Scientist: The target is the KTSC domain-containing protein from Paraburkholderia.

Target sequence: METNHITLDSVESSQIGAIGHDPLTNTLAMQFKAKKDAPVYHYANVDAAMFEALKTAESVGKHFATHIKAFPQKYPCTRIPAPEVEV

Starting nanobody, numbered sequentially along the chain: QVQLVETGGGLVQAGGSLRLSCATSGFIDEDDVMGWYRQAPGKERELVASINDDGGANYADSVKGRFTISRDNAKNTISLEMNSLKPDDTAVYYCNIILLDPDEEPNWGQGTQVTVSS

Backbone model:
Amino acid sequence: METNHITLDSVESSQIGAIGHDPLTNTLAMQFKAKKDAPVYHYANVDAAMFEALKTAESVGKHFATHIKAFPQKYPCTRIPAPEVEV
Amino acid sequence: QVQLVETGGGLVQAGGSLRLSCATSGFIDEDDVMGWYRQAPGKERELVASINDDGGANYADSVKGRFTISRDNAKNTISLEMNSLKPDDTAVYYCNIILLDPDEEPNWGQGTQVTVSS
Repeated sequence: METNHITLDSVESSQIGAIGHDPLTNTLAMQFKAKKDAPVYHYANVDAAMFEALKTAESVGKHFATHIKAFPQKYPCTRIPAPEVEV
Repeated sequence: QVQLVETGGGLVQAGGSLRLSCATSGFIDEDDVMGWYRQAPGKERELVASINDDGGANYADSVKGRFTISRDNAKNTISLEMNSLKPDDTAVYYCNIILLDPDEEPNWGQGTQVTVSS
């Protein structure tokens, strides 16, 4: 059984590179600007309304910082391992 | 690099007030959010208030209605006005830029001690 993949879309931000969402699990996926092989982070308990607000915010970085990152007990973060190399 | 100096802590009776100040230097991206954190003995550091560049603020539930974060861009300062203080507010208070990438290590200052006696 393979884990679900969350599609990431690029965003303009000083710190965030891409975001995605799985509405079945209420999981926000986030990739920060990094040199290469950046890990994906999952934030729990992010419903579709919260994701839409983040996606359409004037500043995605500012919105994430103030509404999600600031509340780690409500939105726990999990680091997702880098993808395996395919043959 | 941004440098941060916290001041304004002290000893105060329960129900009292204090105003903390954070002097900032260097360049802070307008996309970045500033925050006040606190760390009580034996506990993890927690964010208690945040403020963005246009003055929008958010608060932890434990301090809502009692603390007010403010920003003075002309003086490059972030302040935390603390009212109705409780013994549970006793902690070292720190200011910082809210780093979004969990793999990044924040650069903390010395902080300022707040002690609330009953």

Every structure and every outcome we discuss here is a computed prediction; none of it comes from an assay.

The starting nanobody is the first reference. The first mutant has glutamate in place of Pro102, in CDR3, where the proline packs against the target's Phe32 and Tyr41. Does it hold on to the target more tightly?

Colleague: Seemingly not; its predicted grip stays similar, so the reference is unchanged. Glu102 keeps both contacts, also touches Cys77, and adds a hydrogen bond to Tyr43 and a salt bridge with Lys69. Meanwhile the backbone of the binder's Leu100 loses its hydrogen bond to Lys69. The likely reading is that gains and losses roughly cancel.

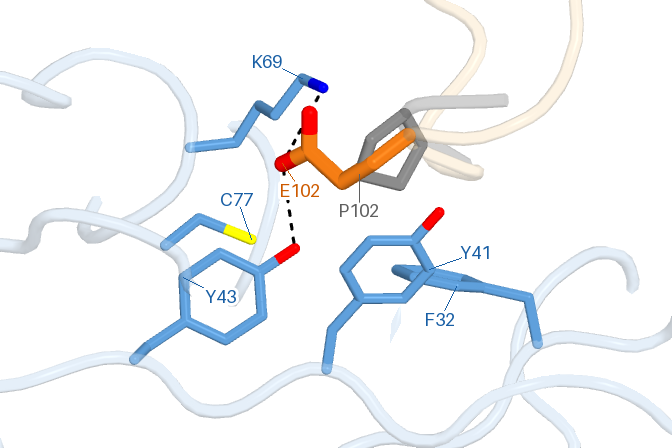
Glutamate in place of Pro102, with the old side chain gray, the new one orange and the target's Phe32, Tyr41, Tyr43, Lys69 and Cys77 blue. Dashes in these pictures mark polar contacts in a single prediction; the text goes by what most predictions agree on, which may be fewer bonds.

Scientist: Next, phenylalanine in place of Asp29. This CDR1 aspartate sits against the target's Ser14. Is the effect on predicted affinity positive, negative or null?

Colleague: Negative, so the edit is dropped. The model can't place Phe29 reliably, which leaves no new contacts to read. One inference is that a large, greasy ring gains little beside a small polar serine.

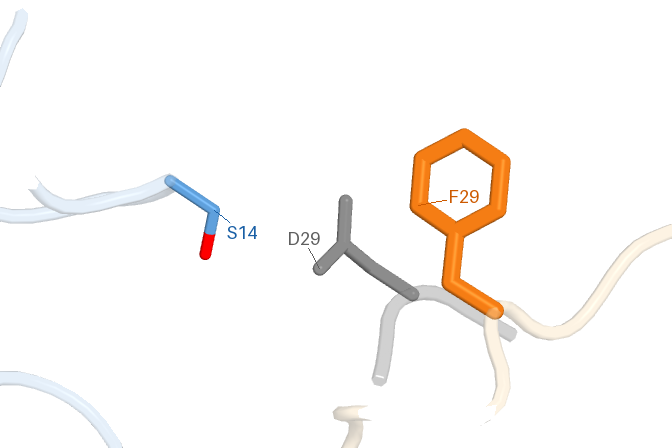
Phenylalanine in place of Asp29, laid onto the earlier design's pose, near the target's Ser14.

Scientist: The next mutant carries two edits: glutamate in place of Gly56 in CDR2, and histidine in place of Leu99 in CDR3. Gly56 has no steady contact, and Leu99 only grazes the target's Gln15 and Lys69. Is predicted binding preserved, improved or reduced?

Colleague: Improved, and this double mutant becomes the reference. Glu56 hydrogen-bonds to the target's His67, and the backbone of His99 hydrogen-bonds to Lys69. Elsewhere, the binder's Asp54 forms a salt bridge with Lys62 and Ile98 packs on Lys69, while Leu100 loses its backbone hydrogen bonds to Gln15 and Lys69. New polar contacts probably help, but the edits came together, so neither can claim the gain.

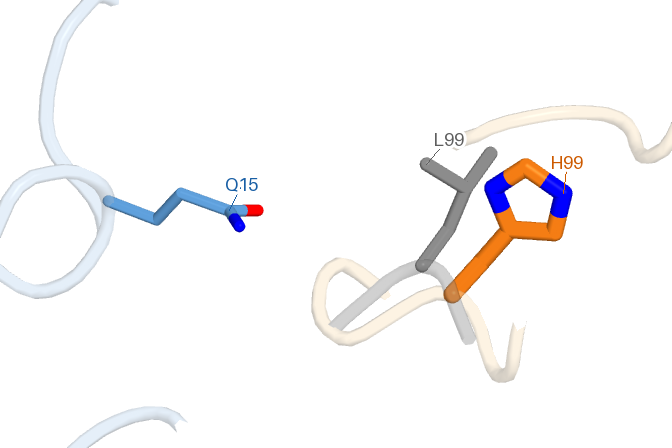
Histidine in place of Leu99, near the target's Gln15.

Scientist: On that reference, serine in place of Asp53. The CDR2 aspartate forms a salt bridge with the target's Lys62. Does the edit weaken or strengthen predicted binding?

Colleague: Neither; it's steady, and the reference stays. Ser53 swaps the salt bridge for a hydrogen bond to the same lysine, and the binder's Leu47 loses its contact with Ala70. Asp54 still offers Lys62 a negative charge, which may be why losing one here costs little.

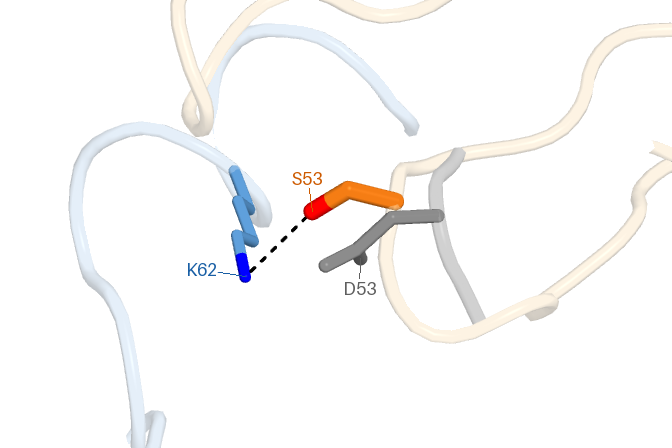
Serine in place of Asp53, beside the target's Lys62.

Scientist: Now lysine in place of Tyr59, at the edge of CDR2, where the tyrosine makes only marginal contact with the target's Phe71. Up, down or flat?

Colleague: Flat, by prediction, so the reference doesn't move. Lys59 is just as marginal to Phe71. The binder's Asp31 does lose hydrogen bonds to Ser14 and Ser59, and the contacts don't explain why that goes unpunished. Position 59 itself probably matters little because it hardly meets the target.

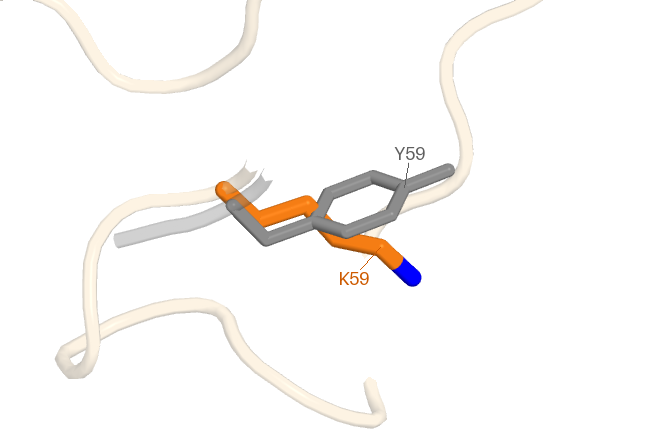
Lysine in place of Tyr59, with no target residue close enough to be drawn.

Scientist: Then glutamate in place of Asp31, in CDR1. The aspartate hydrogen-bonds to the target's Ser14 and Ser59. Does this mutant hold on more tightly?

Colleague: Seemingly yes, in the predictions, and it becomes the reference. Glu31 hydrogen-bonds to Ser13 and Ser14, reaches the backbone of Ser14 and Gln15, and packs against Ser13, Ser14 and Gly61. Asp29 also picks up Gln15, and Glu44 hydrogen-bonds to Gln73. In exchange, Leu47 loses Ala70, Leu100 loses Phe32, and Asp103 loses its salt bridge with Arg79. The likely reason is length: glutamate keeps the charge but reaches further.

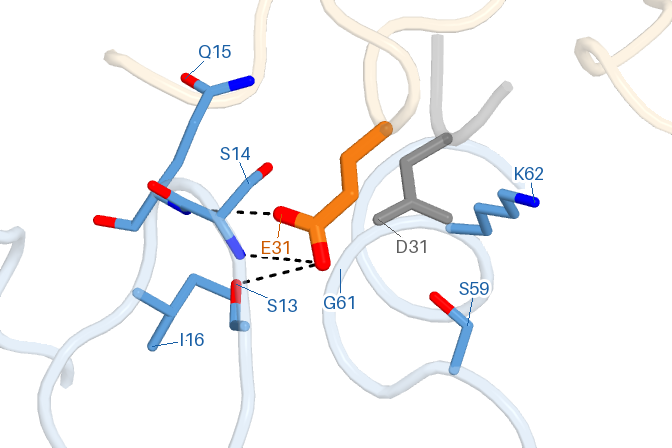
Glutamate in place of Asp31, among the target's Ser13, Ser14, Gln15, Ile16, Ser59, Gly61 and Lys62.

Scientist: Same position, with tryptophan in place of Glu31, which now makes all those contacts with Ser13, Ser14, Gln15 and Gly61. Positive, negative or null?

Colleague: Strongly negative in the predictions, so Glu31 stays. Trp31 has no dependable position in the model. A bulky aromatic side chain presumably can't replace the hydrogen bonds that the carboxylate makes to this polar loop.

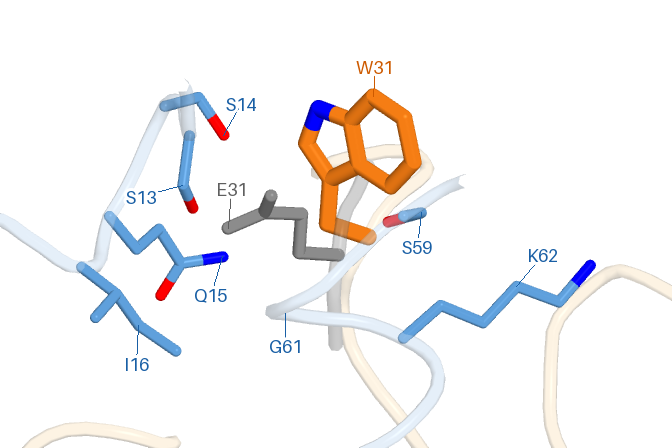
Tryptophan in place of Glu31, near the target's Ser13, Ser14, Gln15, Ile16, Ser59, Gly61 and Lys62.

Scientist: Another pair: serine in place of Asp32 in CDR1, and glutamate in place of Asn58 in CDR2. Asp32 hydrogen-bonds to the target's Gln15, and Asn58 packs on Thr66. Is binding preserved, improved or reduced?

Colleague: Reduced, the model suggests, and the reference stands. Ser32 finds no steady partner, while Glu58 gains a salt bridge with Lys62. The whole pose shifts: Val33 now touches Lys62 and Tyr37 meets Ala70 and Phe71, but Asp29 loses Ser14 and Gln15. The new salt bridge probably doesn't repay the lost CDR1 contacts, though the two edits can't be separated.

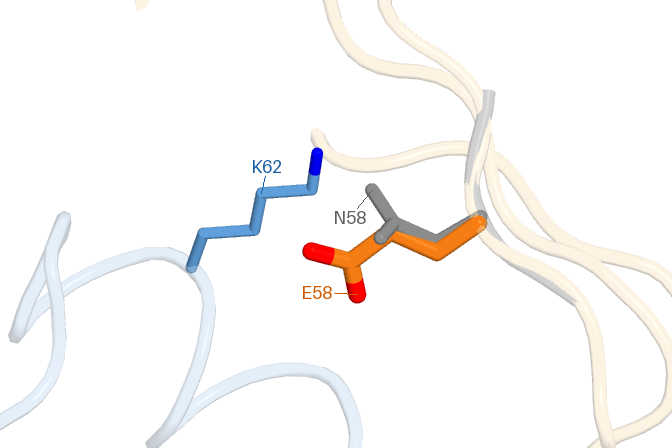
Glutamate in place of Asn58, with the old binder laid onto the new pose, near the target's Lys62.

Scientist: Next, tryptophan in place of Glu30 and phenylalanine in place of Pro102. Glu30 only skims the target's Ser14 and Lys62; Pro102 packs on Phe32, Tyr41 and Cys77. Does the pair weaken or strengthen binding?

Colleague: It weakens it, by a large predicted margin, and is set aside. Neither new side chain is placed with any confidence, so the contacts can't say why. Two bulky rings arriving at once may simply be hard to fit, and the blame can't be divided.

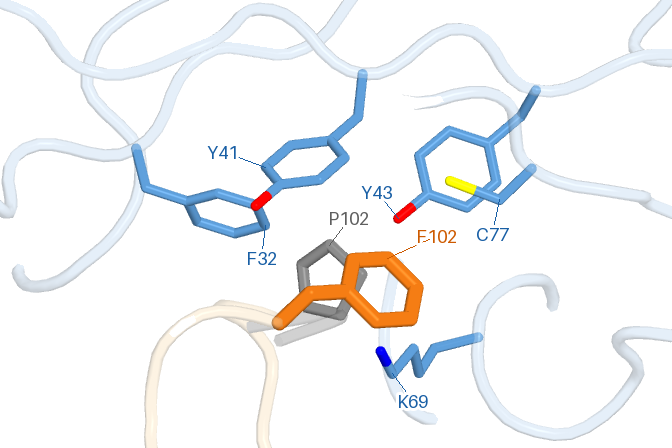
Phenylalanine in place of Pro102, near the target's Phe32, Tyr41, Tyr43, Lys69 and Cys77.

Scientist: Now serine in place of Asp53 again, this time with Glu31 in the reference. Asp53 still has its salt bridge with the target's Lys62. Up, down or flat?

Colleague: Up, by prediction, so Ser53 joins the reference. It hydrogen-bonds to Lys62 as before, but now the binder's Glu30 forms a salt bridge with that lysine, while Pro102 loses Cys77. The same edit was flat earlier, so context seems to matter. Perhaps Glu30 now supplies the charge that Asp53 gave up.

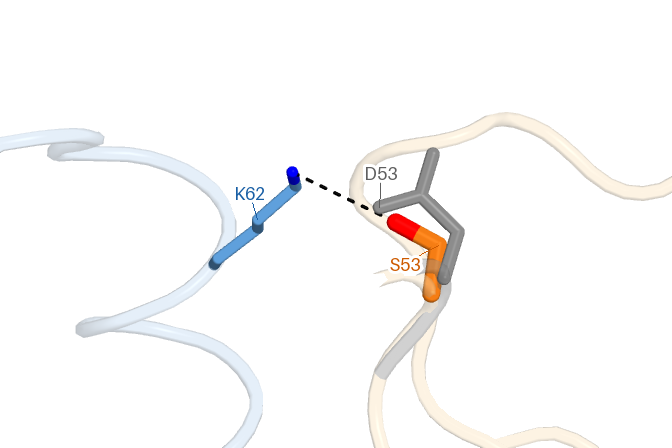
Serine in place of Asp53, in the later reference, beside the target's Lys62.

Scientist: Two more together: threonine in place of Val33 in CDR1, and phenylalanine in place of His99 in CDR3. Val33 packs on the target's Ala65, and the backbone of His99 hydrogen-bonds to Lys69. Is the hold tighter?

Colleague: Seemingly not; its predicted grip loosens badly, and the reference stays. Thr33 has no steady contact, and Phe99 only brushes Gln15 and Lys69. Leu100 regains a backbone hydrogen bond to Gln15, and both it and Asp101 touch Phe32, but Asp29 loses Gln15 and Glu30 loses Lys62. Threonine, being more polar, may suit the spot beside Ala65 less well, but the pair hides each edit's share.

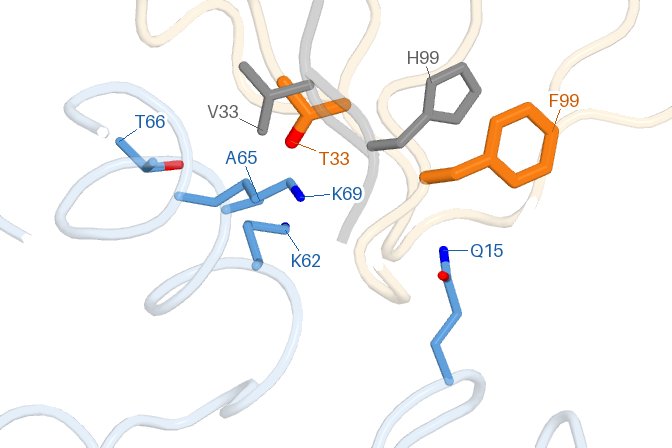
Threonine in place of Val33 and phenylalanine in place of His99, near the target's Gln15, Lys62, Ala65, Thr66 and Lys69.

Scientist: Serine in place of Asp103, in CDR3. The aspartate forms a salt bridge with the target's Lys35, and both hydrogen-bonds to and packs on Tyr41. Positive, negative or null?

Colleague: Negative, according to the model, so Asp103 is kept. Ser103 manages a hydrogen bond to Lys35 but loses Tyr41. Asp101 gains Phe32, while Glu44 loses Gln73 and Leu47 loses Phe71. Serine is shorter and uncharged, which likely makes it a poorer partner for Lys35.

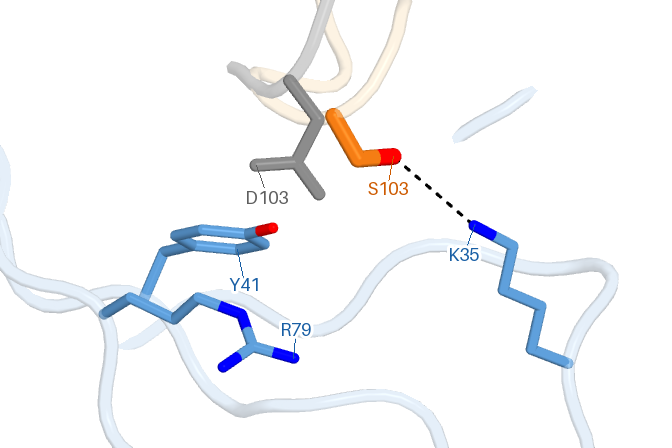
Serine in place of Asp103, near the target's Lys35, Tyr41 and Arg79.

Scientist: Now leucine in place of Val33 with methionine in place of Asp101. Val33 packs on the target's Ala65; Asp101 has a salt bridge with Lys35. Preserved, improved or reduced?

Colleague: Preserved, as predicted, with no change of reference. Leu33 still packs on Ala65, and Met101 packs on Phe32 and Lys35. Asn58 gains a hydrogen bond to the backbone of Thr66 and Pro102 regains Cys77, but Glu30 loses Lys62, Glu44 loses Gln73 and Leu47 loses Phe71. Methionine's greasy contact with Phe32 may offset the lost charge pairing.

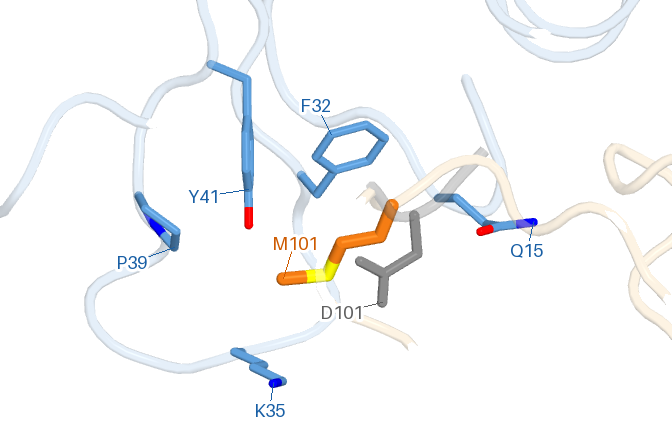
Methionine in place of Asp101, near the target's Gln15, Phe32, Lys35, Pro39 and Tyr41.

Scientist: Next, tyrosine in place of Asn58, which in this reference makes only slight contact with the target's Thr66 and His67. Does it weaken or strengthen binding?

Colleague: Neither; the prediction is steady, and the reference holds. Tyr58 packs on Phe71 instead. Contact between two aromatic residues is plausible chemistry, but here it seems only to replace what asparagine offered.

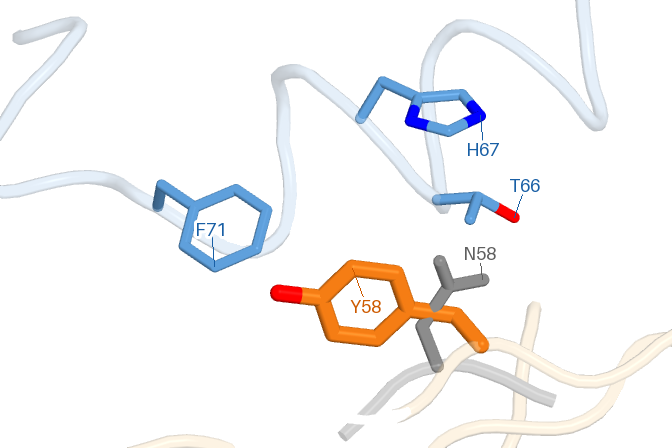
Tyrosine in place of Asn58, near the target's Thr66, His67 and Phe71.

Scientist: Valine in place of Ser53, together with glycine in place of Asp103. Ser53 hydrogen-bonds to the target's Lys62; Asp103 has Lys35 and Tyr41. Up, down or flat?

Colleague: Down, and steeply, in the predictions; the reference stays. Val53 packs on Lys62 without a hydrogen bond, and Gly103 barely reaches Tyr41. Leu100 and Asp101 gain Phe32, but Glu30, Glu44 and Leu47 lose Lys62, Gln73 and Phe71. Serine at 103 was already unfavorable alone, so glycine, with no side chain at all, probably contributes. Valine's share stays open.

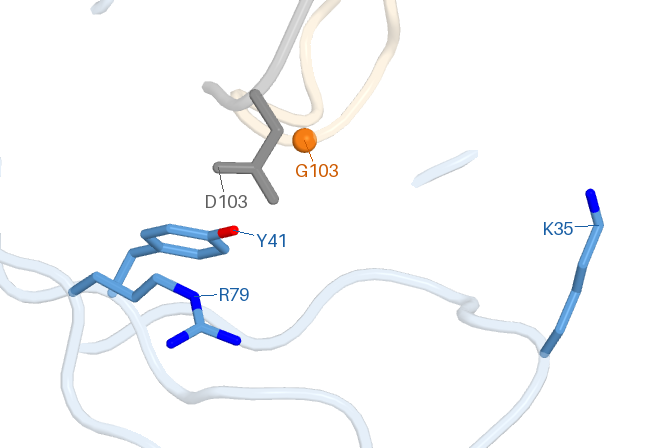
Glycine in place of Asp103, near the target's Lys35, Tyr41 and Arg79.

Scientist: Asparagine in place of Asp29, with tyrosine in place of Ile98. Asp29 hydrogen-bonds to the target's Ser14 and Gln15 and packs on Gln15; Ile98 packs on Lys69 and Ala70. Does this mutant hold on more tightly?

Colleague: Seemingly not; its grip is predicted to be far looser, and the reference remains. Yet Asn29 and Tyr98 keep the same listed contacts as their predecessors. Glu30, Glu44 and Leu47 lose Lys62, Gln73 and Phe71, but the steady mutant with Leu33 and Met101 lost those too. Leu100 and Asp101 even gain Phe32, and Asp103 gains Arg79. The contacts don't explain this drop.

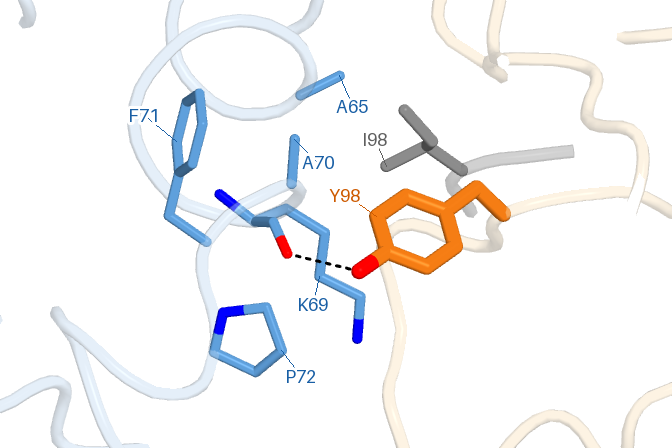
Tyrosine in place of Ile98, near the target's Ala65, Lys69, Ala70, Phe71 and Pro72.

Scientist: Glycine in place of Asp29 and serine in place of Asp54. Asp29 has the same Ser14 and Gln15 contacts, and Asp54 forms a salt bridge with the target's Lys62. Positive, negative or null?

Colleague: Negative, with a large predicted loss, so both aspartates stay. Gly29 touches nothing steadily, and Ser54 keeps only a hydrogen bond to Lys62. Asp32 also loses Gln15, though Asn52 gains Lys62 and Asp103 gains Arg79. Removing two negative side chains likely strips away useful polar contacts, in proportions we can't assign.

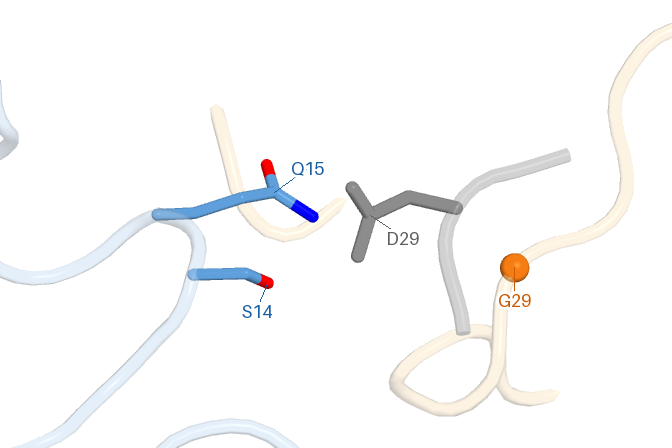
Glycine in place of Asp29, near the target's Ser14 and Gln15.

Scientist: Tyrosine in place of Asn58 returns, now with glycine in place of Leu100. Asn58 is marginal at the target's Thr66 and His67, while Leu100 packs on Gln15, Ile16, Gly61, Phe64 and Ala65. Preserved, improved or reduced?

Colleague: Improved, by prediction, and this pair enters the reference. Tyr58 packs on Phe71, and the backbone of Gly100 hydrogen-bonds to Gln15. Glu31 now packs on Gln15, Val33 on Thr66 and Asn52 on Lys62. Tyrosine alone was steady, so the gain needs the glycine, alone or in combination. Perhaps the smaller residue gives its neighbors room to settle.

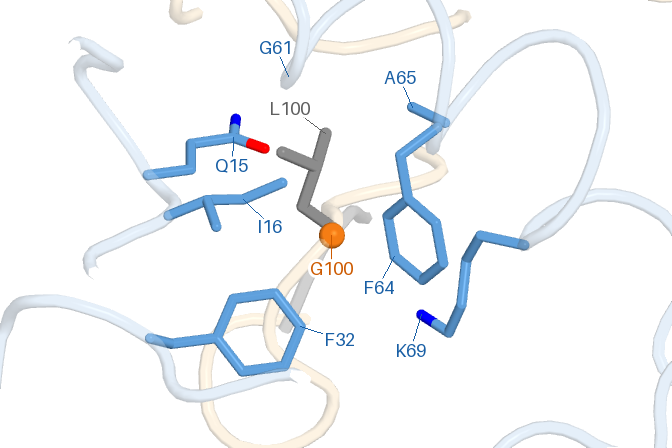
Glycine in place of Leu100, near the target's Gln15, Ile16, Phe32, Gly61, Phe64, Ala65 and Lys69.

Scientist: Methionine in place of Asp32, with lysine in place of Ser53. Asp32 hydrogen-bonds to the target's Gln15, Ser53 to Lys62. Does the pair weaken or strengthen binding?

Colleague: It weakens it, and the predicted loss is large, so the reference stands. Neither side chain is placed reliably. Lysine at 53 would bring a positive charge near the target's Lys62, which probably repels it, but methionine's part can't be separated.

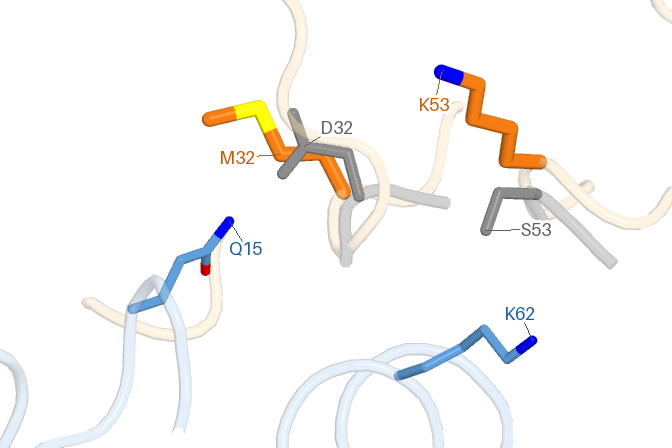
Methionine in place of Asp32 and lysine in place of Ser53, near the target's Gln15 and Lys62.

Scientist: So which design is the best overall?

Colleague: The reference as it now stands, with Glu31, Ser53, Glu56, Tyr58, His99 and Gly100. It is predicted to bind far better than the starting nanobody.

Final design: QVQLVETGGGLVQAGGSLRLSCATSGFIDEEDVMGWYRQAPGKERELVASINSDGEAYYADSVKGRFTISRDNAKNTISLEMNSLKPDDTAVYYCNIIHGDPDEEPNWGQGTQVTVSS

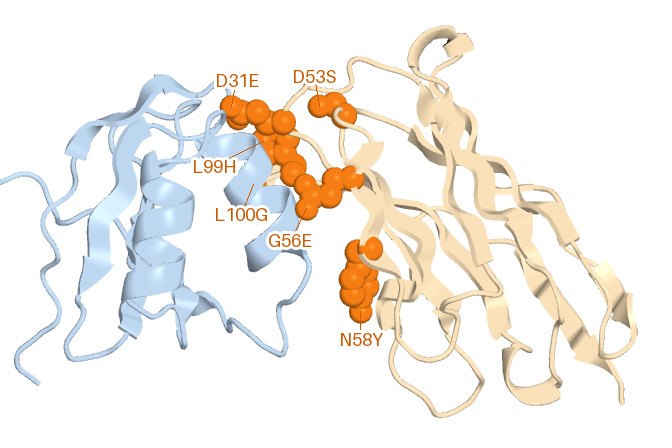
The whole final complex, with the target pale blue, the binder pale orange and the side chains that differ from the start shown as orange spheres.

Scientist: What does this target want from a binder?

Colleague: The predictions favor a polar, mostly acidic CDR1 against the target's Ser13, Ser14 and Gln15. Glutamate at 31 is the clearest case: it beats aspartate, and tryptophan fails badly. Aspartate is favored at 29, where phenylalanine alone does worse; asparagine and glycine also lose there, but only in pairs. Asp32 looks worth keeping, on paired evidence alone.

The target's Lys62 favors acids around it, with Glu30 and Asp54 both forming salt bridges in the final model. Serine suits position 53, while valine and lysine there appear only in losing pairs. Glu56 adds a hydrogen bond to His67, though it arrived alongside His99.

In CDR3, small Gly100 appears helpful with Tyr58 present, and His99 offers hydrogen bonds to Gln15 and Lys69. Asp103 is better kept than changed to serine, even though the final model shows no steady contact for it; there, Asp101 pairs with Lys35. Pro102 sits on Phe32 and Tyr41, and glutamate is tolerated in its place. Val33 and Ile98 supply modest greasy contact with the helix residues Ala65, Thr66, Lys69 and Ala70, and leucine at 33 seems acceptable.

What the predictions advise against is bulky aromatic side chains in CDR1, loss of the acids that face lysines, and a positive charge beside Lys62.